# Nanobody edits against an acyl-CoA thioesterase

The target is an acyl-CoA thioesterase from a Syntrophomonadaceae bacterium.

Target sequence: MNMIEGYHFCHSIRIRYTEIDGQMIVLNSNYLNYIVVTNCEFFRQLGIDVTNFEKAQFDIALVASNLEFKEPGFFDDLIQVNLKIGEIGNKSYKAEYAMVRETTGELLFTAKNVYVCFNPILKKSTPIPDYVRKKFQALQNT

Starting nanobody, numbered sequentially along the chain: QVQLQESGGGLVQAGGSLRLSCAASGNDISSYVVGWYRQAPGKEREFVAAIINEDNINYADSVKGRFTISRDNAKNTVYLQMNSLKPEDTAVYYCASGNKKYWGQGTQVTVSS

Predicted structure:
Amino acid sequence: MNMIEGYHFCHSIRIRYTEIDGQMIVLNSNYLNYIVVTNCEFFRQLGIDVTNFEKAQFDIALVASNLEFKEPGFFDDLIQVNLKIGEIGNKSYKAEYAMVRETTGELLFTAKNVYVCFNPILKKSTPIPDYVRKKFQALQNT
Amino acid sequence: QVQLQESGGGLVQAGGSLRLSCAASGNDISSYVVGWYRQAPGKEREFVAAIINEDNINYADSVKGRFTISRDNAKNTVYLQMNSLKPEDTAVYYCASGNKKYWGQGTQVTVSS
Repeated sequence: MNMIEGYHFCHSIRIRYTEIDGQMIVLNSNYLNYIVVTNCEFFRQLGIDVTNFEKAQFDIALVASNLEFKEPGFFDDLIQVNLKIGEIGNKSYKAEYAMVRETTGELLFTAKNVYVCFNPILKKSTPIPDYVRKKFQALQNT
Repeated sequence: QVQLQESGGGLVQAGGSLRLSCAASGNDISSYVVGWYRQAPGKEREFVAAIINEDNINYADSVKGRFTISRDNAKNTVYLQMNSLKPEDTAVYYCASGNKKYWGQGTQVTVSS
């Protein structure tokens, strides 16, 4: 399965039985969980230690989302979560997601998220660390 | 499953315009990410543009500002409007699903000097 053109990262997730609602489709809120899982794998691939804030000096808070629910997802589907980094601000950045069913290519979900860099100890927003900014910018130049 | 069919190719002078169509059958075009690709003789197939939805469109740098991708759900068709055409745009143009599983057969675009 090839990543959608124009995206920077993708991750495959198997939809689990416990993620299905009473209509036998993915409960809408679980798409946000798939984003979180994908973000963690994305940061890991970039060499950002998501498990150790002291080392990474990088954490994020989601402050805004625009979501669209397209075709339904079903139990046991493999979905490809595509991620791209959009506008990079001083303390914030935008990320866009598109999720497709791997077997059929159908679009299930899109999101446009705004993240703010955040120090969870001080509980304050912070500028994007230079090393993270450079990693994001490098993706945008490919 | 979806079947894709390109049309609208042809011969055009440099600076001219063409609109390519990618008509879908067997399923709704709106259920898919749709992309345009092109392949010039002796070269690898390259990405041109993709529409995820009306607010989420990607272009290759070489066509940005000159080409516009759009979708008409009522006609089950994705379009590629190509303006300010250059001889280097000469290629067979293909539409494909975003996962590159479903492809059309291609339509020839030739841009003369």

Nothing here is measured: all structures and effects on binding are computed predictions.

## The CDR loops and their target neighbors

Is the mutant with lysine in place of Asn56 worse at binding than the starting design, our first baseline?

Prediction: Yes, far worse. In CDR2, the binder's Asn56 hydrogen-bonds to target Tyr7, whereas the mutant finds no reliable binding position. Target Lys84 and Lys112 lie nearby, so the added positive charge may be repelled.

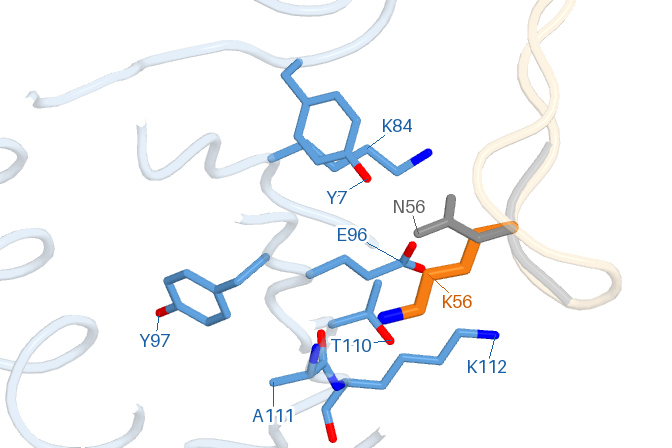
Lysine in place of Asn56, overlaid on the earlier pose near target Tyr7, Lys84 and Lys112, with the old side chain gray, the new one orange and target residues blue. Each close-up shows one of several predicted models, with close polar atoms joined by dashes; some don't hold up in repeat predictions, and the text doesn't count them.

Does tryptophan in place of Lys100 compromise binding relative to the baseline?

Prediction: No, it roughly matches it, and the baseline stands. The CDR3 lysine forms a salt bridge with target Glu5, while tryptophan rests against target Asn2 instead. New hydrogen bonds, including one from binder Tyr37 to Glu5, may offset the lost charge pair.

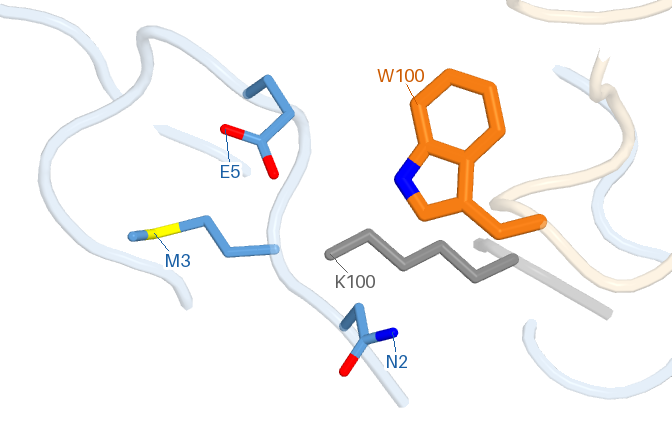
Tryptophan in place of Lys100, with target Asn2, Met3 and Glu5.

Is the mutant with leucine in place of Ser31 a stronger binder?

Prediction: No, it is much weaker and is dropped. Ser31, in CDR1, hydrogen-bonds to target Glu71 and pairs its backbone with that of target Leu107. With leucine, the model cannot place the nanobody with confidence. A greasy side chain probably leaves the glutamate without a polar partner.

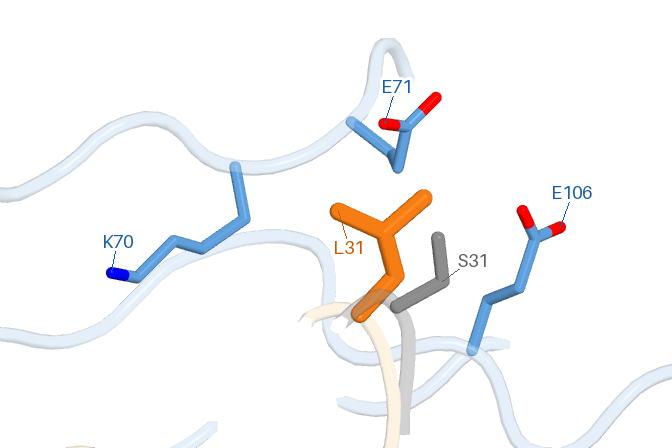
Leucine in place of Ser31, with target Lys70, Glu71 and Glu106.

Is the mutant with asparagine in place of Gly98 worse at binding than the baseline?

Prediction: No, they are comparable, so glycine stays. This CDR3 glycine only grazes target Asn2 and Ile4. Asparagine leans on Ile4, and binder Val33 gains contact with target Leu107. There seems to be room for a side chain, though this one brings no clear benefit.

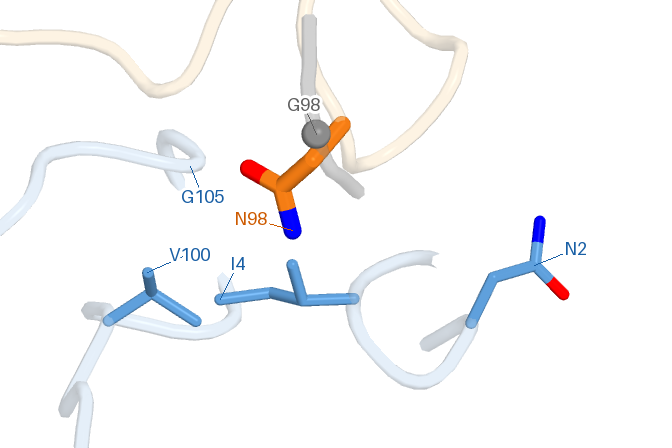
Asparagine in place of Gly98, with target Asn2, Ile4, Val100 and Gly105.

Does arginine in place of Asn58 compromise binding relative to the baseline?

Prediction: Yes, severely, and the edit is dropped. The CDR2 asparagine sits against target Gly6 and hydrogen-bonds to both the backbone of target Glu5 and target Lys84. The mutant has no dependable docked arrangement. Arginine is probably too long for this spot, and its positive charge would face that lysine.

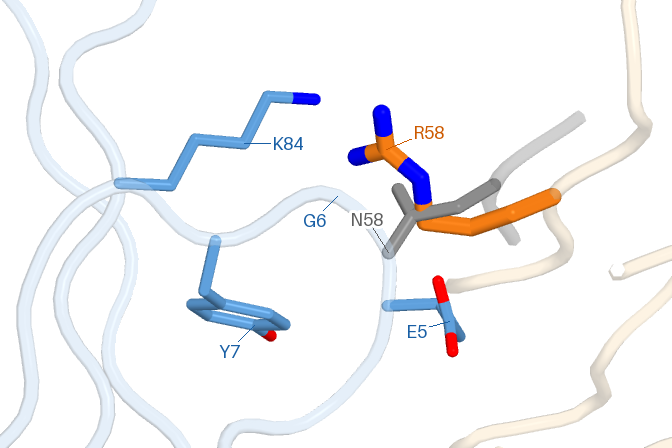
Arginine in place of Asn58, with target Glu5, Gly6, Tyr7 and Lys84.

## Along the target's Gly105 to Leu107 stretch

Is the mutant with leucine in place of Tyr32 a stronger binder?

Prediction: No, it binds about as well, and tyrosine stays. Either side chain lets this CDR1 position lie against target Gly105 and Glu106. Elsewhere, CDR3 gains hydrogen bonds to the target's backbone while CDR2 loses those to target Thr110 and Lys112, a trade that may even out.

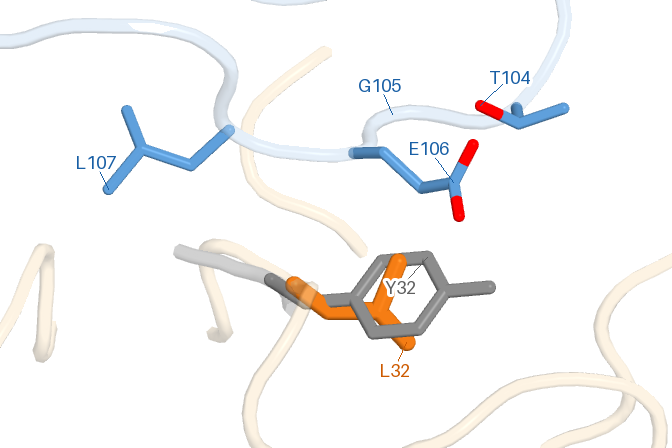
Leucine in place of Tyr32, with target Thr104, Gly105, Glu106 and Leu107.

Is the mutant with valine in place of Ile52 worse at binding than the baseline?

Prediction: No, it is better, and becomes the new baseline. Valine keeps this CDR2 position nestled against target Tyr7 and Leu107, just as isoleucine does, so the contacts do not explain the gain. Being one carbon smaller, it may fit this hydrophobic patch more comfortably.

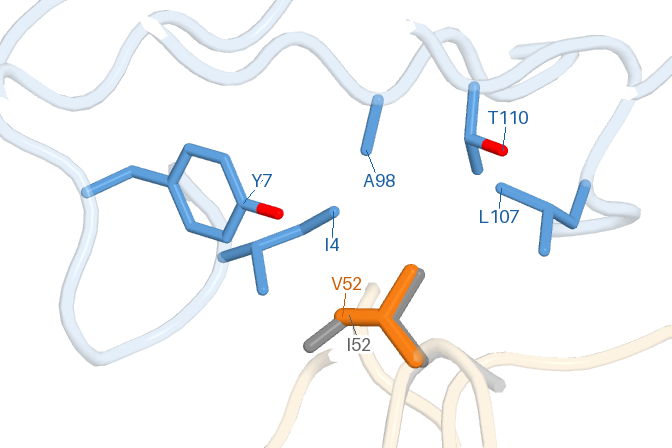
Valine in place of Ile52, with target Ile4, Tyr7, Ala98, Leu107 and Thr110.

With Val52 present, does leucine in place of Tyr32 compromise binding relative to the baseline?

Prediction: Yes, it does, so tyrosine is retained. The tyrosine lies against target Gly105 and Glu106, but leucine now only brushes target Thr104 and Gly105. Binder Val33 gains contact with target Leu107, apparently too little to compensate. Whether the smaller side chain can cover this loop seems to depend on the rest of the binder.

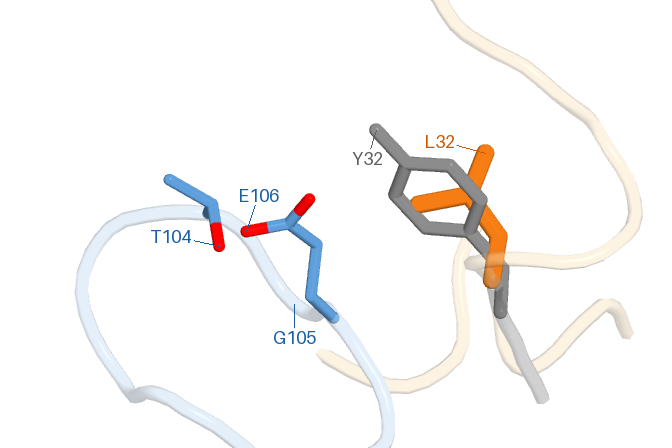
Leucine in place of Tyr32, with target Thr104, Gly105 and Glu106.

## CDR3 and CDR1 at the target's loops

Is the mutant with glutamate in place of Lys101 a stronger binder?

Prediction: No, it is far weaker and is set aside. Lys101, in CDR3, hydrogen-bonds to the backbone of target Thr103. Glutamate makes no lasting contact, and binder Lys100 loses touch with target Asn2. A negative charge is likely unwelcome beside a target loop that already carries Glu102 and Glu106.

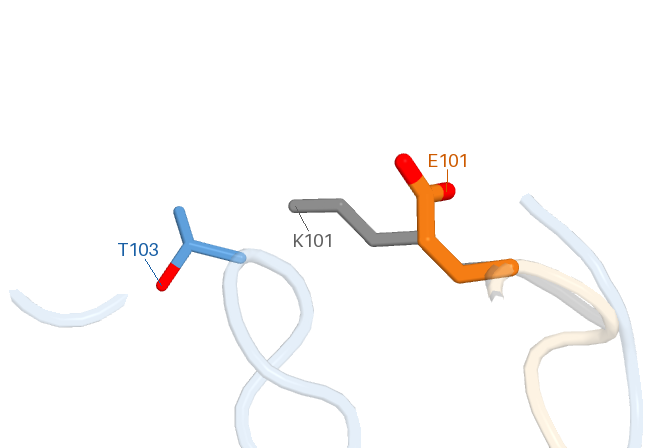
Glutamate in place of Lys101, with target Thr103.

Is the mutant with tyrosine in place of Asn99 worse at binding than the baseline?

Prediction: Yes, worse, so asparagine stays. In CDR3, Asn99 rests on target Gly105. Tyrosine instead lies along target Asn2, Met3 and Ile4 and hydrogen-bonds to the Asn2 backbone. These added contacts do not account for the decline, though the bulky ring may fit awkwardly between the target's N-terminus and its Gly105 loop.

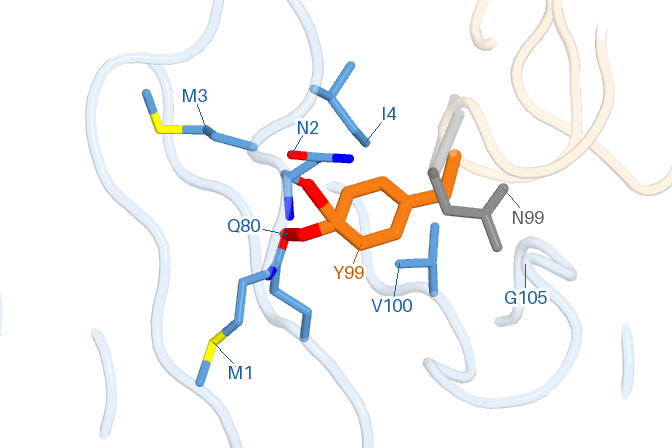
Tyrosine in place of Asn99, with target Asn2, Met3, Ile4 and Gly105.

Does lysine in place of Ser31 compromise binding relative to the baseline?

Prediction: No, it is an improvement, and joins Val52 in the baseline. Serine's hydrogen bond to target Glu71 becomes a salt bridge, while the backbone pairing with target Leu107 survives. Binder Asn99 also gains contact with target Ile4, and binder Lys100 bonds to the backbone of target Met3. Given leucine's result, the benefit probably comes from complementing Glu71 rather than from size.

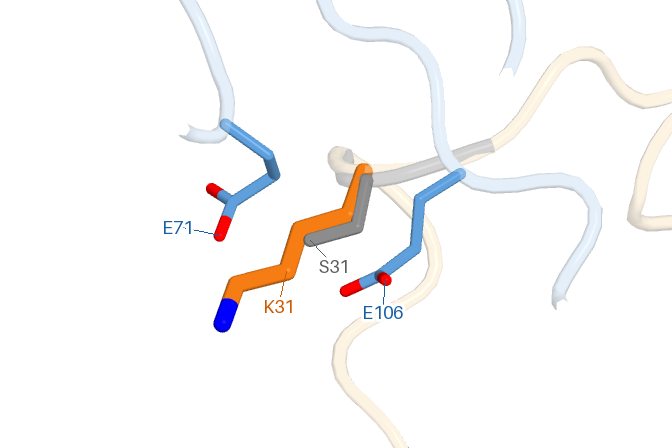
Lysine in place of Ser31, with target Glu71 and Glu106.

With Lys31 present, is the mutant with tyrosine in place of Asn99 a stronger binder?

Prediction: No, it is far weaker and is again dropped. In this baseline, Asn99 touches target Asn2 and Ile4 and hydrogen-bonds to target Gln80 and the Asn2 backbone. Tyrosine keeps the Gln80 bond and reaches target Val100, but forfeits the backbone bond. Binder Lys100 and Tyr102 also lose their bonds to the backbones of target Met3 and Thr104, suggesting that the ring unsettles CDR3.

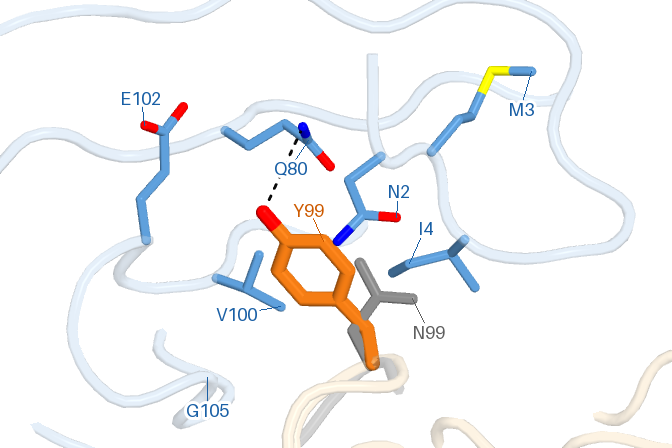
Tyrosine in place of Asn99, with target Asn2, Ile4, Gln80 and Val100.

## Around target Lys112 and Glu5

Is the mutant with threonine in place of Asp55 worse at binding than the baseline?

Prediction: Yes, worse, and aspartate remains. This CDR2 aspartate lies against target Lys112 and bonds to it through the backbone. Threonine keeps that bond and adds another, but gives up the negative charge, which probably matters beside a lysine. Binder Asn99 also shifts from target Asn2, Ile4 and Gln80 to Gly105.

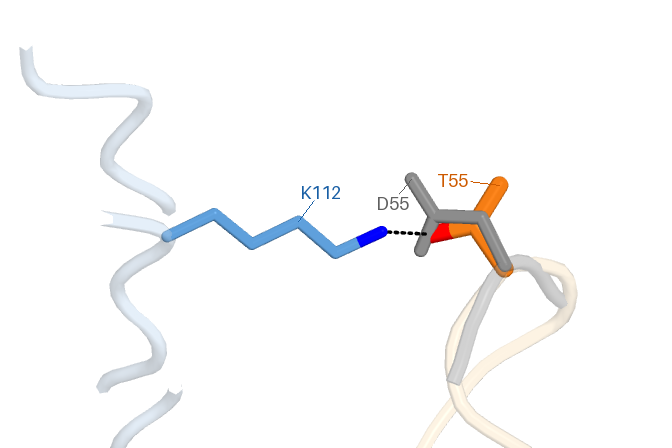
Threonine in place of Asp55, with target Lys112.

Does methionine in place of Asn56 compromise binding relative to the baseline?

Prediction: No, it improves it, and is carried forward with Lys31 and Val52. The hydrogen bond to target Tyr7 gives way to packing across target Glu96, Thr110 and Lys112. The gain comes although binder Asp55 loses its backbone bond to Lys112, binder Lys100 leaves target Asn2 and Met3, and binder Arg71 nears the like-charged target Lys70. Methionine probably covers the nonpolar parts of these strand residues, offering lysine's reach without its charge.

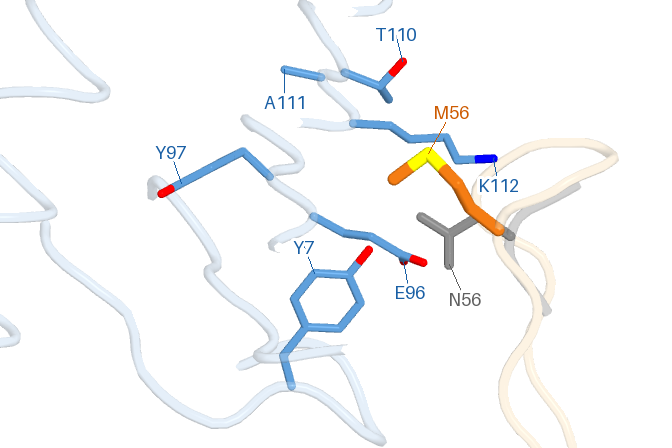
Methionine in place of Asn56, with target Tyr7, Glu96, Thr110 and Lys112.

Is the mutant with arginine in place of Lys100 a stronger binder?

Prediction: No, it binds about as well, so lysine stays. Arginine preserves the salt bridge to target Glu5, lies closely against that residue and adds a hydrogen bond to the backbone of target Met3. Together with the tryptophan result, this suggests a tolerant CDR3 position.

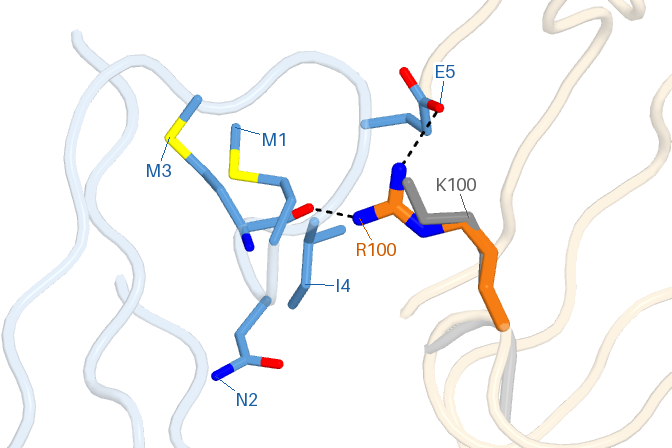
Arginine in place of Lys100, with target Asn2, Met3 and Glu5.

## What the target wants from a binder

The best design carries lysine in place of Ser31, valine in place of Ile52 and methionine in place of Asn56. It is predicted to bind far better than the starting nanobody, with a confidently modelled interface.

Final sequence: QVQLQESGGGLVQAGGSLRLSCAASGNDISKYVVGWYRQAPGKEREFVAAIVNEDMINYADSVKGRFTISRDNAKNTVYLQMNSLKPEDTAVYYCASGNKKYWGQGTQVTVSS

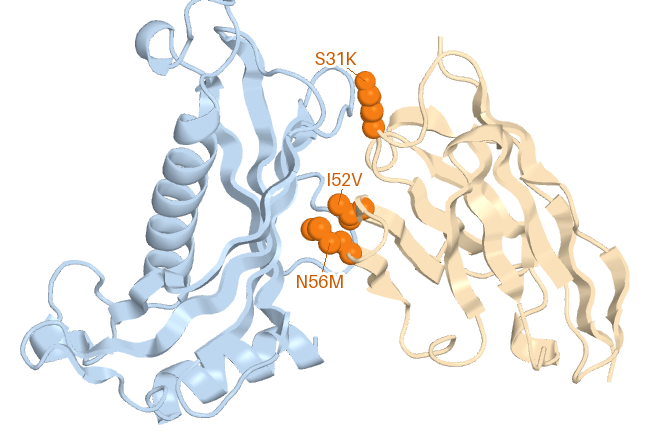
The final complex, with the target pale blue, the binder pale orange and side chains that differ from the start as orange spheres.

In CDR1, the predictions favor a positive side chain at binder position 31 facing target Glu71, with the backbone paired to target Leu107. Tyrosine is the safer choice at 32, over target Gly105 and Glu106.

In CDR2, they favor a compact hydrophobic residue at 52 against target Tyr7 and Leu107, an acid at 55 beside target Lys112, and a long, uncharged side chain at 56 across target Glu96, Thr110 and Lys112. Asparagine suits 58, bridging target Lys84 and the Glu5 backbone. Binder Asn53, never edited, hydrogen-bonds to target Glu68, Lys70 and Thr110.

In CDR3, they favor a small polar residue at 99 near the target's N-terminus and lysine at 101 against target Thr103 to Gly105. Positions 98 and 100 appear more forgiving. The unedited framework residues Tyr37 and Phe47 support the interface at target Glu5.

The predictions argue against positive side chains at binder positions 56 and 58, leucine at 31, a bulky ring at 99, an acid at 101 and losing the acid at 55.